Student: The target is an acyl carrier protein from Streptosporangiaceae. What is the site like?

Tutor: It spans helices and loops, with hydrophobic side chains bordered by acidic ones. Every structure and outcome here is computed, with nothing measured in an assay.

Student: The target sequence is: MNTAVHPKIAAILRRIGQLPESTEITPGQKLQDDLGIDSLKLIDVVVNVEEELGVVLDDEDIHGFGTVGDIDRYVAGLTGS

The starting binder, a nanobody numbered sequentially along its chain, is: QVQLQESGGGLVQAGGSLRLSCAKSGRGYRLLEIGWFRQAPGKEREFVAAIDGYFGATNYADSVKGRFTILRDKGMNTAYLQMNSLEPEDTAVYYCAADLVSRSTRPIDLFWGQGTQVTVSS

This is the structural model for those sequences.
Amino acid sequence: MNTAVHPKIAAILRRIGQLPESTEITPGQKLQDDLGIDSLKLIDVVVNVEEELGVVLDDEDIHGFGTVGDIDRYVAGLTGS
Amino acid sequence: QVQLQESGGGLVQAGGSLRLSCAKSGRGYRLLEIGWFRQAPGKEREFVAAIDGYFGATNYADSVKGRFTILRDKGMNTAYLQMNSLEPEDTAVYYCAADLVSRSTRPIDLFWGQGTQVTVSS
């Protein structure tokens, strides 16, 4: 259905994960296993998402992020509500 | 500010079990990793166990593998140390420790609890 990840989120993931700019970012990808995003990098991703999209992610909720889609859907809920 | 508060220590007979808890309170920090260290009288503080804040990876000192299990409550900022098959050599003050990342400045800071005494009698 919707396989597109927010362009800013995808760019942040490529940058923090040190991935080529051509890397396809899809919602099903696992942050750690597929993209090499460890816990410290995940915190960097969160901070960059907050800054670039003008949102605040609840500290309690970020502990549940396992996939790209978890972040994308969470942020969409903040901006679409 | 940020506080780590341990509970669950006490006196137990050899072969027994205890569960320690560590609750993080305070705003302005994100949990990176939380764990336990211990210090017996006259010895250096040693690592016991740690659990990753996001992906659930655990680490254990060789001396406790198979007997101790570290757990955390998702979203509660609480870690637990289940200690089974306790031996007199496990007697120590157990300290909760957490690597936290400040929301405002983003340095990694190490925070310690006050410690809780675990005494294993023969």

What does the first trial, Arg30His with Tyr54His, do to this binder?

Tutor: Arg30, in CDR1, touches target Ile43 and forms salt bridges with Glu50 and Asp59. Tyr54, in CDR2, lies against target Ser39, Leu42, Ile43, Ile62 and His63. Predicted binding is essentially unchanged, so the starting design remains the parent sequence, our running best. New hydrogen bonds, His30 to Asp59 and His54 to the target's Phe65 backbone, may offset the lost salt bridges.

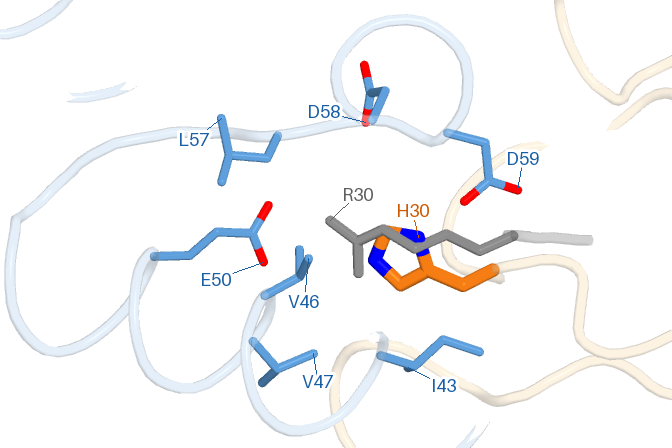
Arg30His near target Glu50 and Asp59, with the old side chain gray, the new one orange and target residues blue. These views use one predicted model apiece and draw its polar contacts as dashes; a bond that most other predictions lack is treated as absent in the text.

Student: What about Phe55Trp with Val101Ala?

Tutor: Phe55, in CDR2, contacts target Leu31, Gln32, Asp38, Ser39 and Leu42; Val101, in CDR3, touches Ile43. The pair comes out far behind in the prediction, with no reliable placement. Tryptophan may be too bulky, or alanine too small.

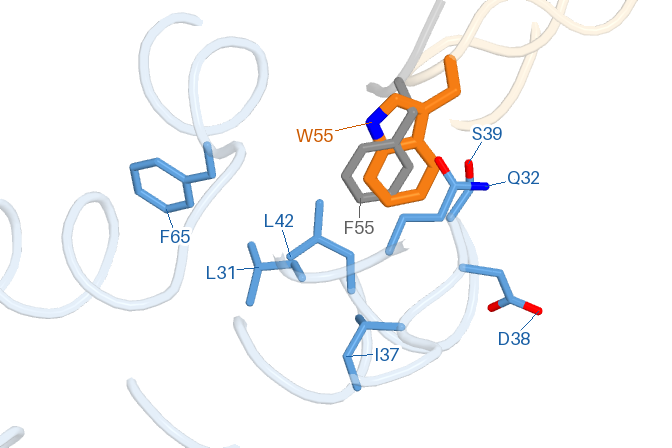
Phe55Trp with target Leu31, Gln32 and Leu42.

Student: And Leu32Ile with Arg106Val?

Tutor: Leu32, in CDR1, rests on target Ser39, Leu40 and Ile43, while Arg106, in CDR3, only grazes Asp44, Val47 and Asn48. The modelled interaction gets weaker. Ile32 loses Ser39, perhaps because it branches nearer the backbone, and Val106 makes no lasting contact.

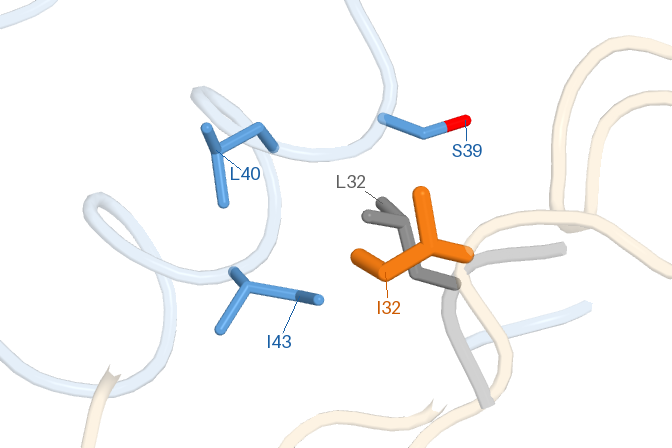
Leu32Ile with target Ser39, Leu40 and Ile43.

Student: Suppose Arg106Met is paired with Ile108Val?

Tutor: Arg106 is still peripheral, and Ile108, also in CDR3, sits against target Leu40. The pair is predicted to be harmless but is not kept. Met106 reaches target Asp44, while the shorter Val108 only brushes Leu40.

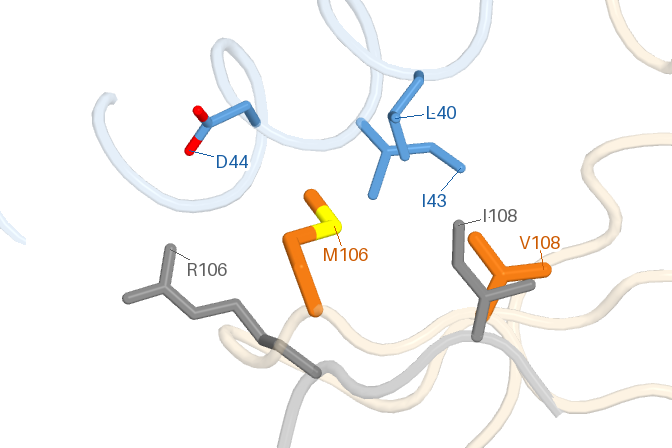
Arg106Met and Ile108Val near target Leu40 and Asp44, with the old binder overlaid on the new pose.

Student: What does Leu100Met do alone?

Tutor: Leu100, in CDR3, has no consistent target contact. The swap is predicted to boost binding and joins the parent sequence. Met100 makes none either, but the binder's framework Met76 now meets target His63, suggesting an indirect effect.

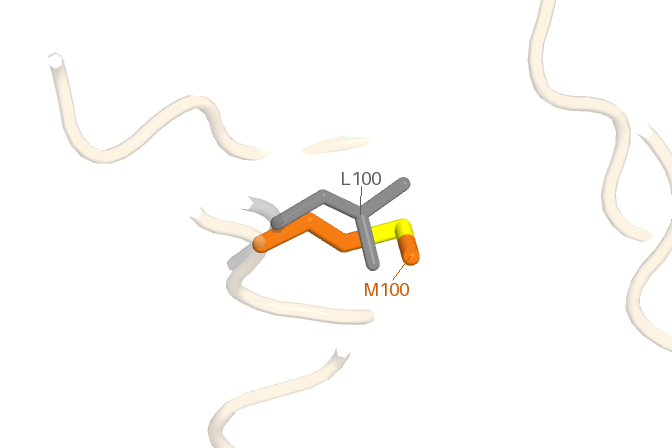
Leu100Met, with no target residue close enough to draw.

Student: How about Gly53Tyr with Tyr54Asn?

Tutor: The backbone of Gly53, in CDR2, hydrogen-bonds to target His63, and Tyr54 covers the hydrophobic patch. Predicted binding is greatly reduced. Tyr53 touches His63 without that bond. Asn54 hydrogen-bonds to Ser39 and His63 but loses Ile43 and Ile62, so polar contacts may be a poor substitute here.

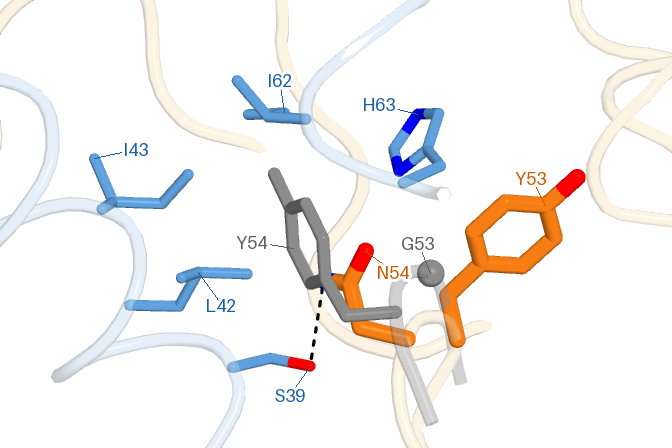
Gly53Tyr and Tyr54Asn with target Ser39, Ile62 and His63.

Student: And Tyr29Trp with Leu32Phe?

Tutor: Tyr29, in CDR1, skims target Asp59; Leu32 contacts Ser39 and Leu40. These swaps come out behind in the prediction. Trp29 stays marginal, and Phe32 adds Ile43 while binder Arg30 loses it, possibly through crowding.

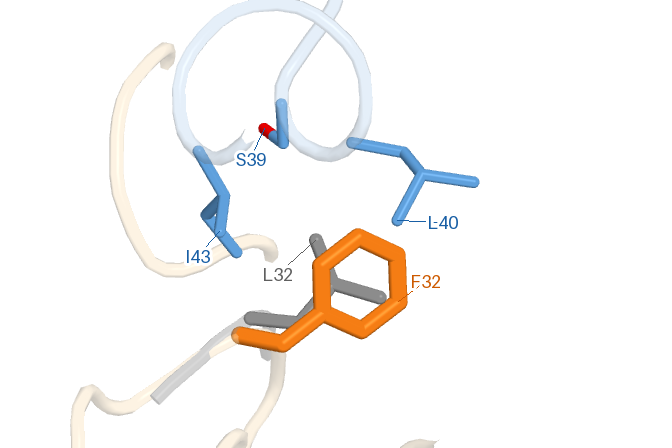
Leu32Phe with target Ser39, Leu40 and Ile43.

Student: What happens with Leu32Ser and Tyr54Arg?

Tutor: Leu32 meets target Leu40, and Tyr54 meets Leu42, Ile43 and Ile62. The modelled interaction gets much weaker, and no trustworthy pose emerges. Polar and charged groups probably suit this oily surface badly.

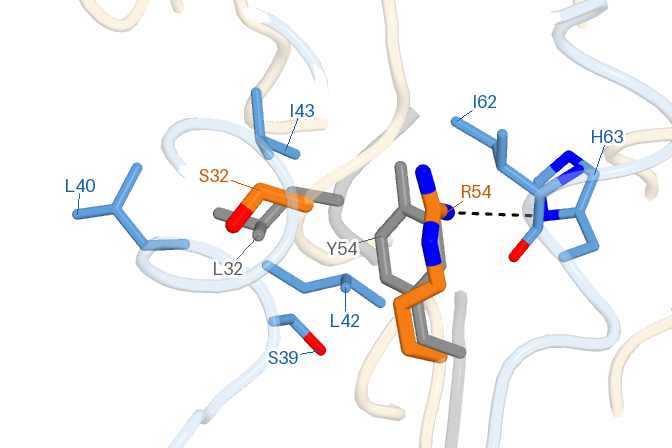
Leu32Ser and Tyr54Arg with target Leu40, Leu42 and Ile43.

Student: And Arg30Phe with Tyr54Lys?

Tutor: Arg30 pairs with target Glu50 and Asp59, while Tyr54 fills the same patch. This is predicted to be very harmful, with the binder's position left uncertain. Phenylalanine cannot form salt bridges, and lysine may bury a charge; either could be responsible.

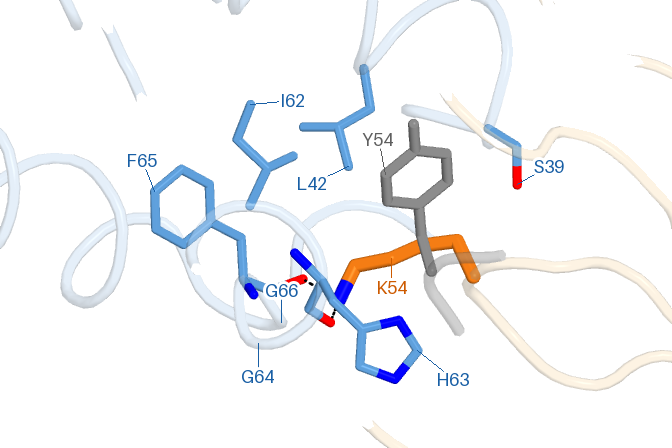
Tyr54Lys with target Leu42, Ile62 and His63.

Student: What of Met100Leu with Arg106Gly?

Tutor: Met100 stays off the target, but in this parent Arg106 touches target Val47 and forms a salt bridge with Asp44. Predicted binding is reduced. Neither new residue holds a contact, and binder Met76 leaves His63. Undoing the earlier gain at 100 may be explanation enough.

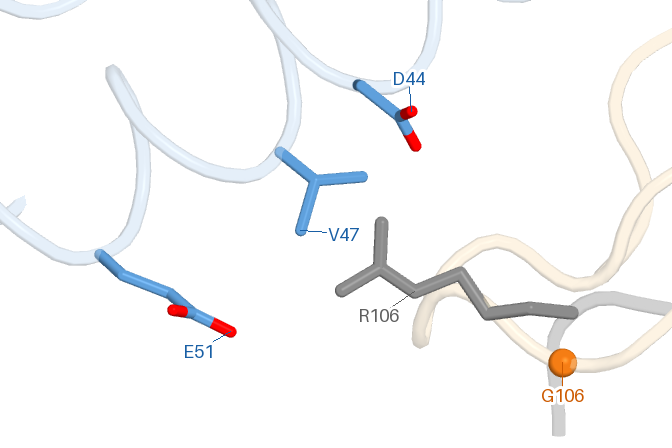
Arg106Gly with target Asp44, Val47 and Glu51.

Student: How do Arg30Tyr and Asp52Ser fare?

Tutor: Arg30 has its two salt bridges, and Asp52, in CDR2, hydrogen-bonds to target Ser39. The pair is predicted to diminish binding. Ser52 keeps that bond, and Tyr30 hydrogen-bonds to target Glu50 and the Leu57 backbone. However, Arg30's salt bridges vanish, as does binder Arg103's with Asp59, which may outweigh the gains.

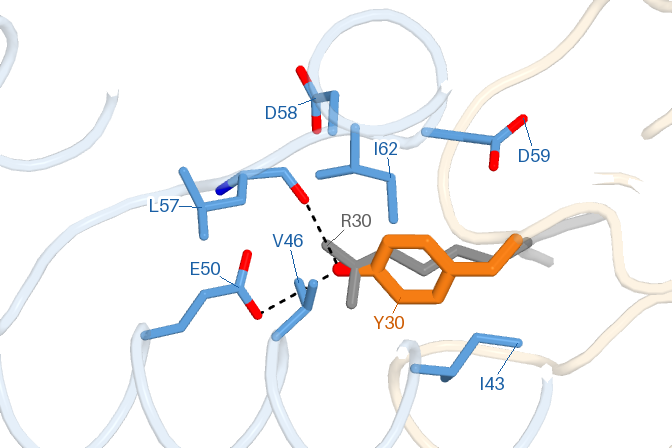
Arg30Tyr with target Glu50, Leu57 and Asp59.

Student: And Leu31Val with Tyr54Phe?

Tutor: The binder's Leu31, in CDR1, touches target His63, as does Tyr54 along with the hydrophobic patch. Predicted binding is improved, and both swaps enter the parent sequence. Phe54 keeps all the tyrosine's partners, Val31 only grazes His63, and binder Arg30 gains a hydrogen bond to the target's Leu57 backbone. Shedding the hydroxyl may suit the patch, though neither swap is tested alone.

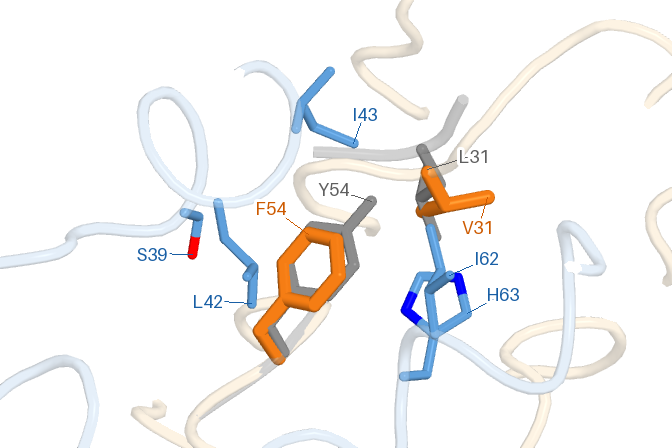
Leu31Val and Tyr54Phe with target Leu42, Ile62 and His63.

Student: What about Phe54Tyr with Val101Asp?

Tutor: Both old residues lie against target Ile43, Phe54 alongside its other partners. The design comes out far behind in the prediction, although both positions keep their contacts. Since earlier parents tolerate tyrosine, the likelier cause is Asp101's charge pressed against Ile43.

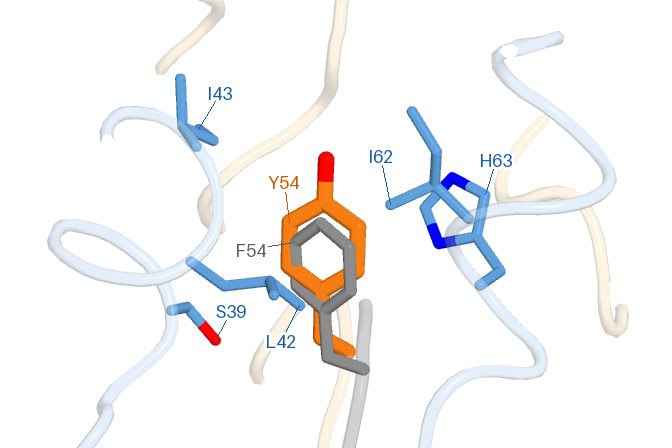
Phe54Tyr with target Leu42, Ile43 and Ile62.

Student: And Leu32Val with Phe54Leu?

Tutor: Leu32 touches target Ser39 and Leu40, and Phe54 spans the patch. Predicted binding is sharply reduced. Val32 hardly reaches the target, and Leu54 keeps the same partners but may fill the space less well than a ring.

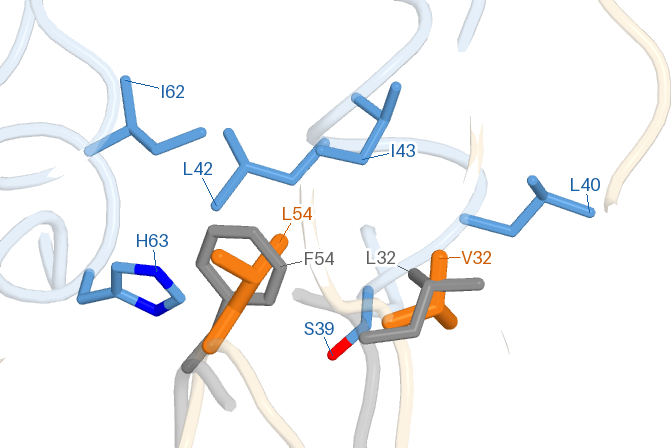
Leu32Val and Phe54Leu with target Leu40, Leu42 and Ile43.

Student: What does Arg106Met do by itself?

Tutor: Arg106 here touches target Val47. The swap is predicted to be harmless, and the parent stays. Met106 has no persistent contact, so the arginine's seems dispensable.

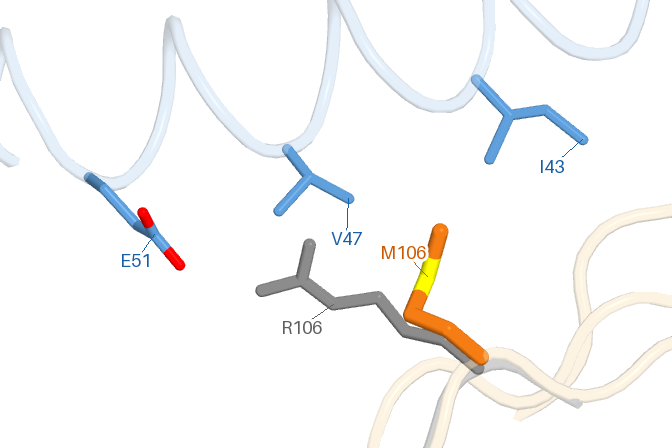
Arg106Met with target Val47 and Glu51.

Student: And Ser104Thr?

Tutor: Ser104, in CDR3, has no regular partner on the target. Predicted binding is about unchanged, and serine stays. Thr104 finds no partner either, so its extra methyl probably matters little.

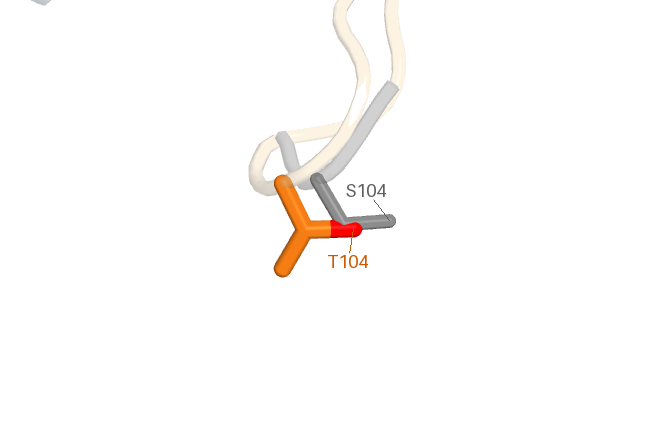
Ser104Thr, with no target residue near enough to show.

Student: How about Gly28Asn with Gly53Gln?

Tutor: Gly28, in CDR1, brushes target Asp59, and Gly53 makes its backbone bond to His63. The modelled interaction gets weaker. Asn28 remains marginal, while Gln53 touches His63 but loses the bond, as Tyr53 does. A side chain here may disturb the loop's approach.

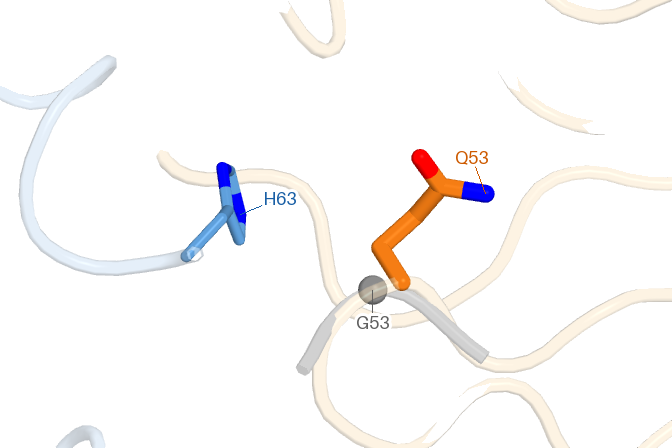
Gly53Gln with target His63.

Student: And Pro107Glu with Asp109Tyr?

Tutor: Neither CDR3 residue has a stable target contact. The pair is predicted to be helpful and is carried into the parent sequence. The new residues also stay off the target, so contacts do not explain the gain.

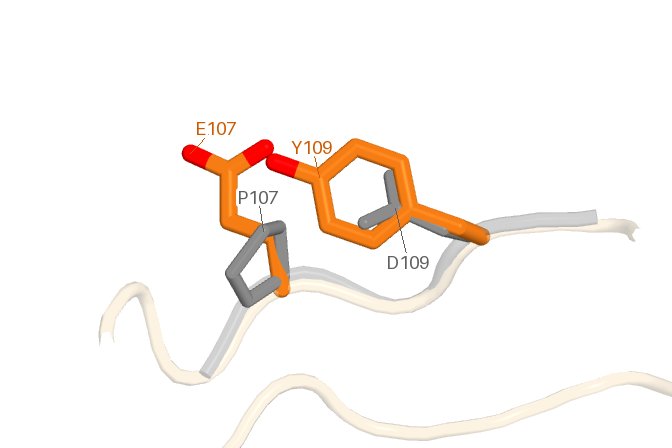
Pro107Glu and Asp109Tyr, with no target residue within drawing range.

Student: What about Phe54Ser with Val101Ile?

Tutor: Phe54 covers target Ser39, Leu42, Ile43, Ile62 and His63; Val101 touches Ile43. These swaps are predicted to diminish binding greatly. Ile101 retains Ile43, but Ser54 keeps only Ser39 and binder Leu32 loses Leu40. Uncovering the patch is the likely cost.

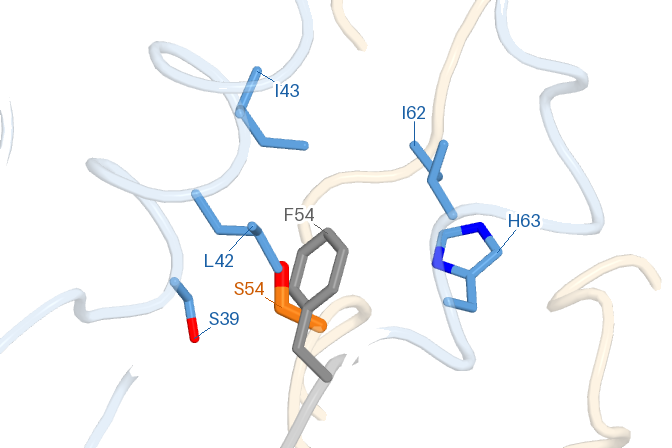
Phe54Ser with target Ser39, Leu42 and Ile43.

Student: Which design is best overall?

Tutor: The one carrying Leu31Val, Tyr54Phe, Leu100Met, Pro107Glu and Asp109Tyr. It comes out far ahead of the start in the prediction, with a confidently modelled interface.

Its sequence is: QVQLQESGGGLVQAGGSLRLSCAKSGRGYRVLEIGWFRQAPGKEREFVAAIDGFFGATNYADSVKGRFTILRDKGMNTAYLQMNSLEPEDTAVYYCAADMVSRSTREIYLFWGQGTQVTVSS

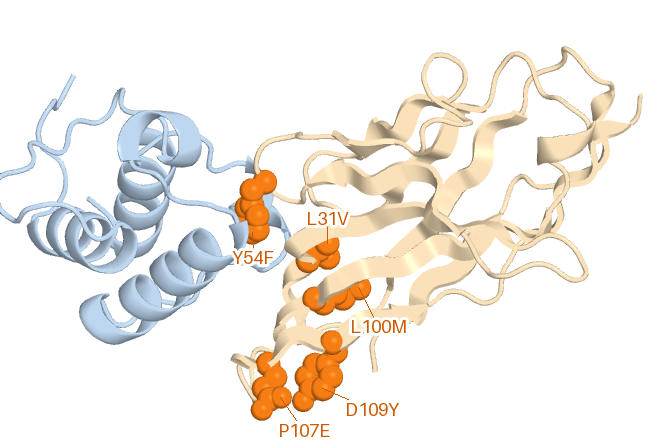
The whole final complex, target pale blue and binder pale orange, with side chains that differ from the start as orange spheres.

Student: So what does this target want from a binder?

Tutor: The predictions favor a hydrophobic center: Phe54 over target Leu42, Ile43 and Ile62, Phe55 by target Leu31 and Gln32, Leu32 and Ile108 on Leu40, and Val101 on Ile43. Around it, binder Arg30 and Arg103 pair with target Glu50 and Asp59, Asp52 hydrogen-bonds to Ser39, and Gly53 offers its backbone to His63. Binder positions 104 and 106 tolerate some change, and CDR3 residues off the interface can still help.

They disfavor small or charged residues at 54, alanine or aspartate at 101, side chains at 53, replacing Leu32, and phenylalanine or tyrosine at 30. Those cautions are inferences, since each comes from paired swaps.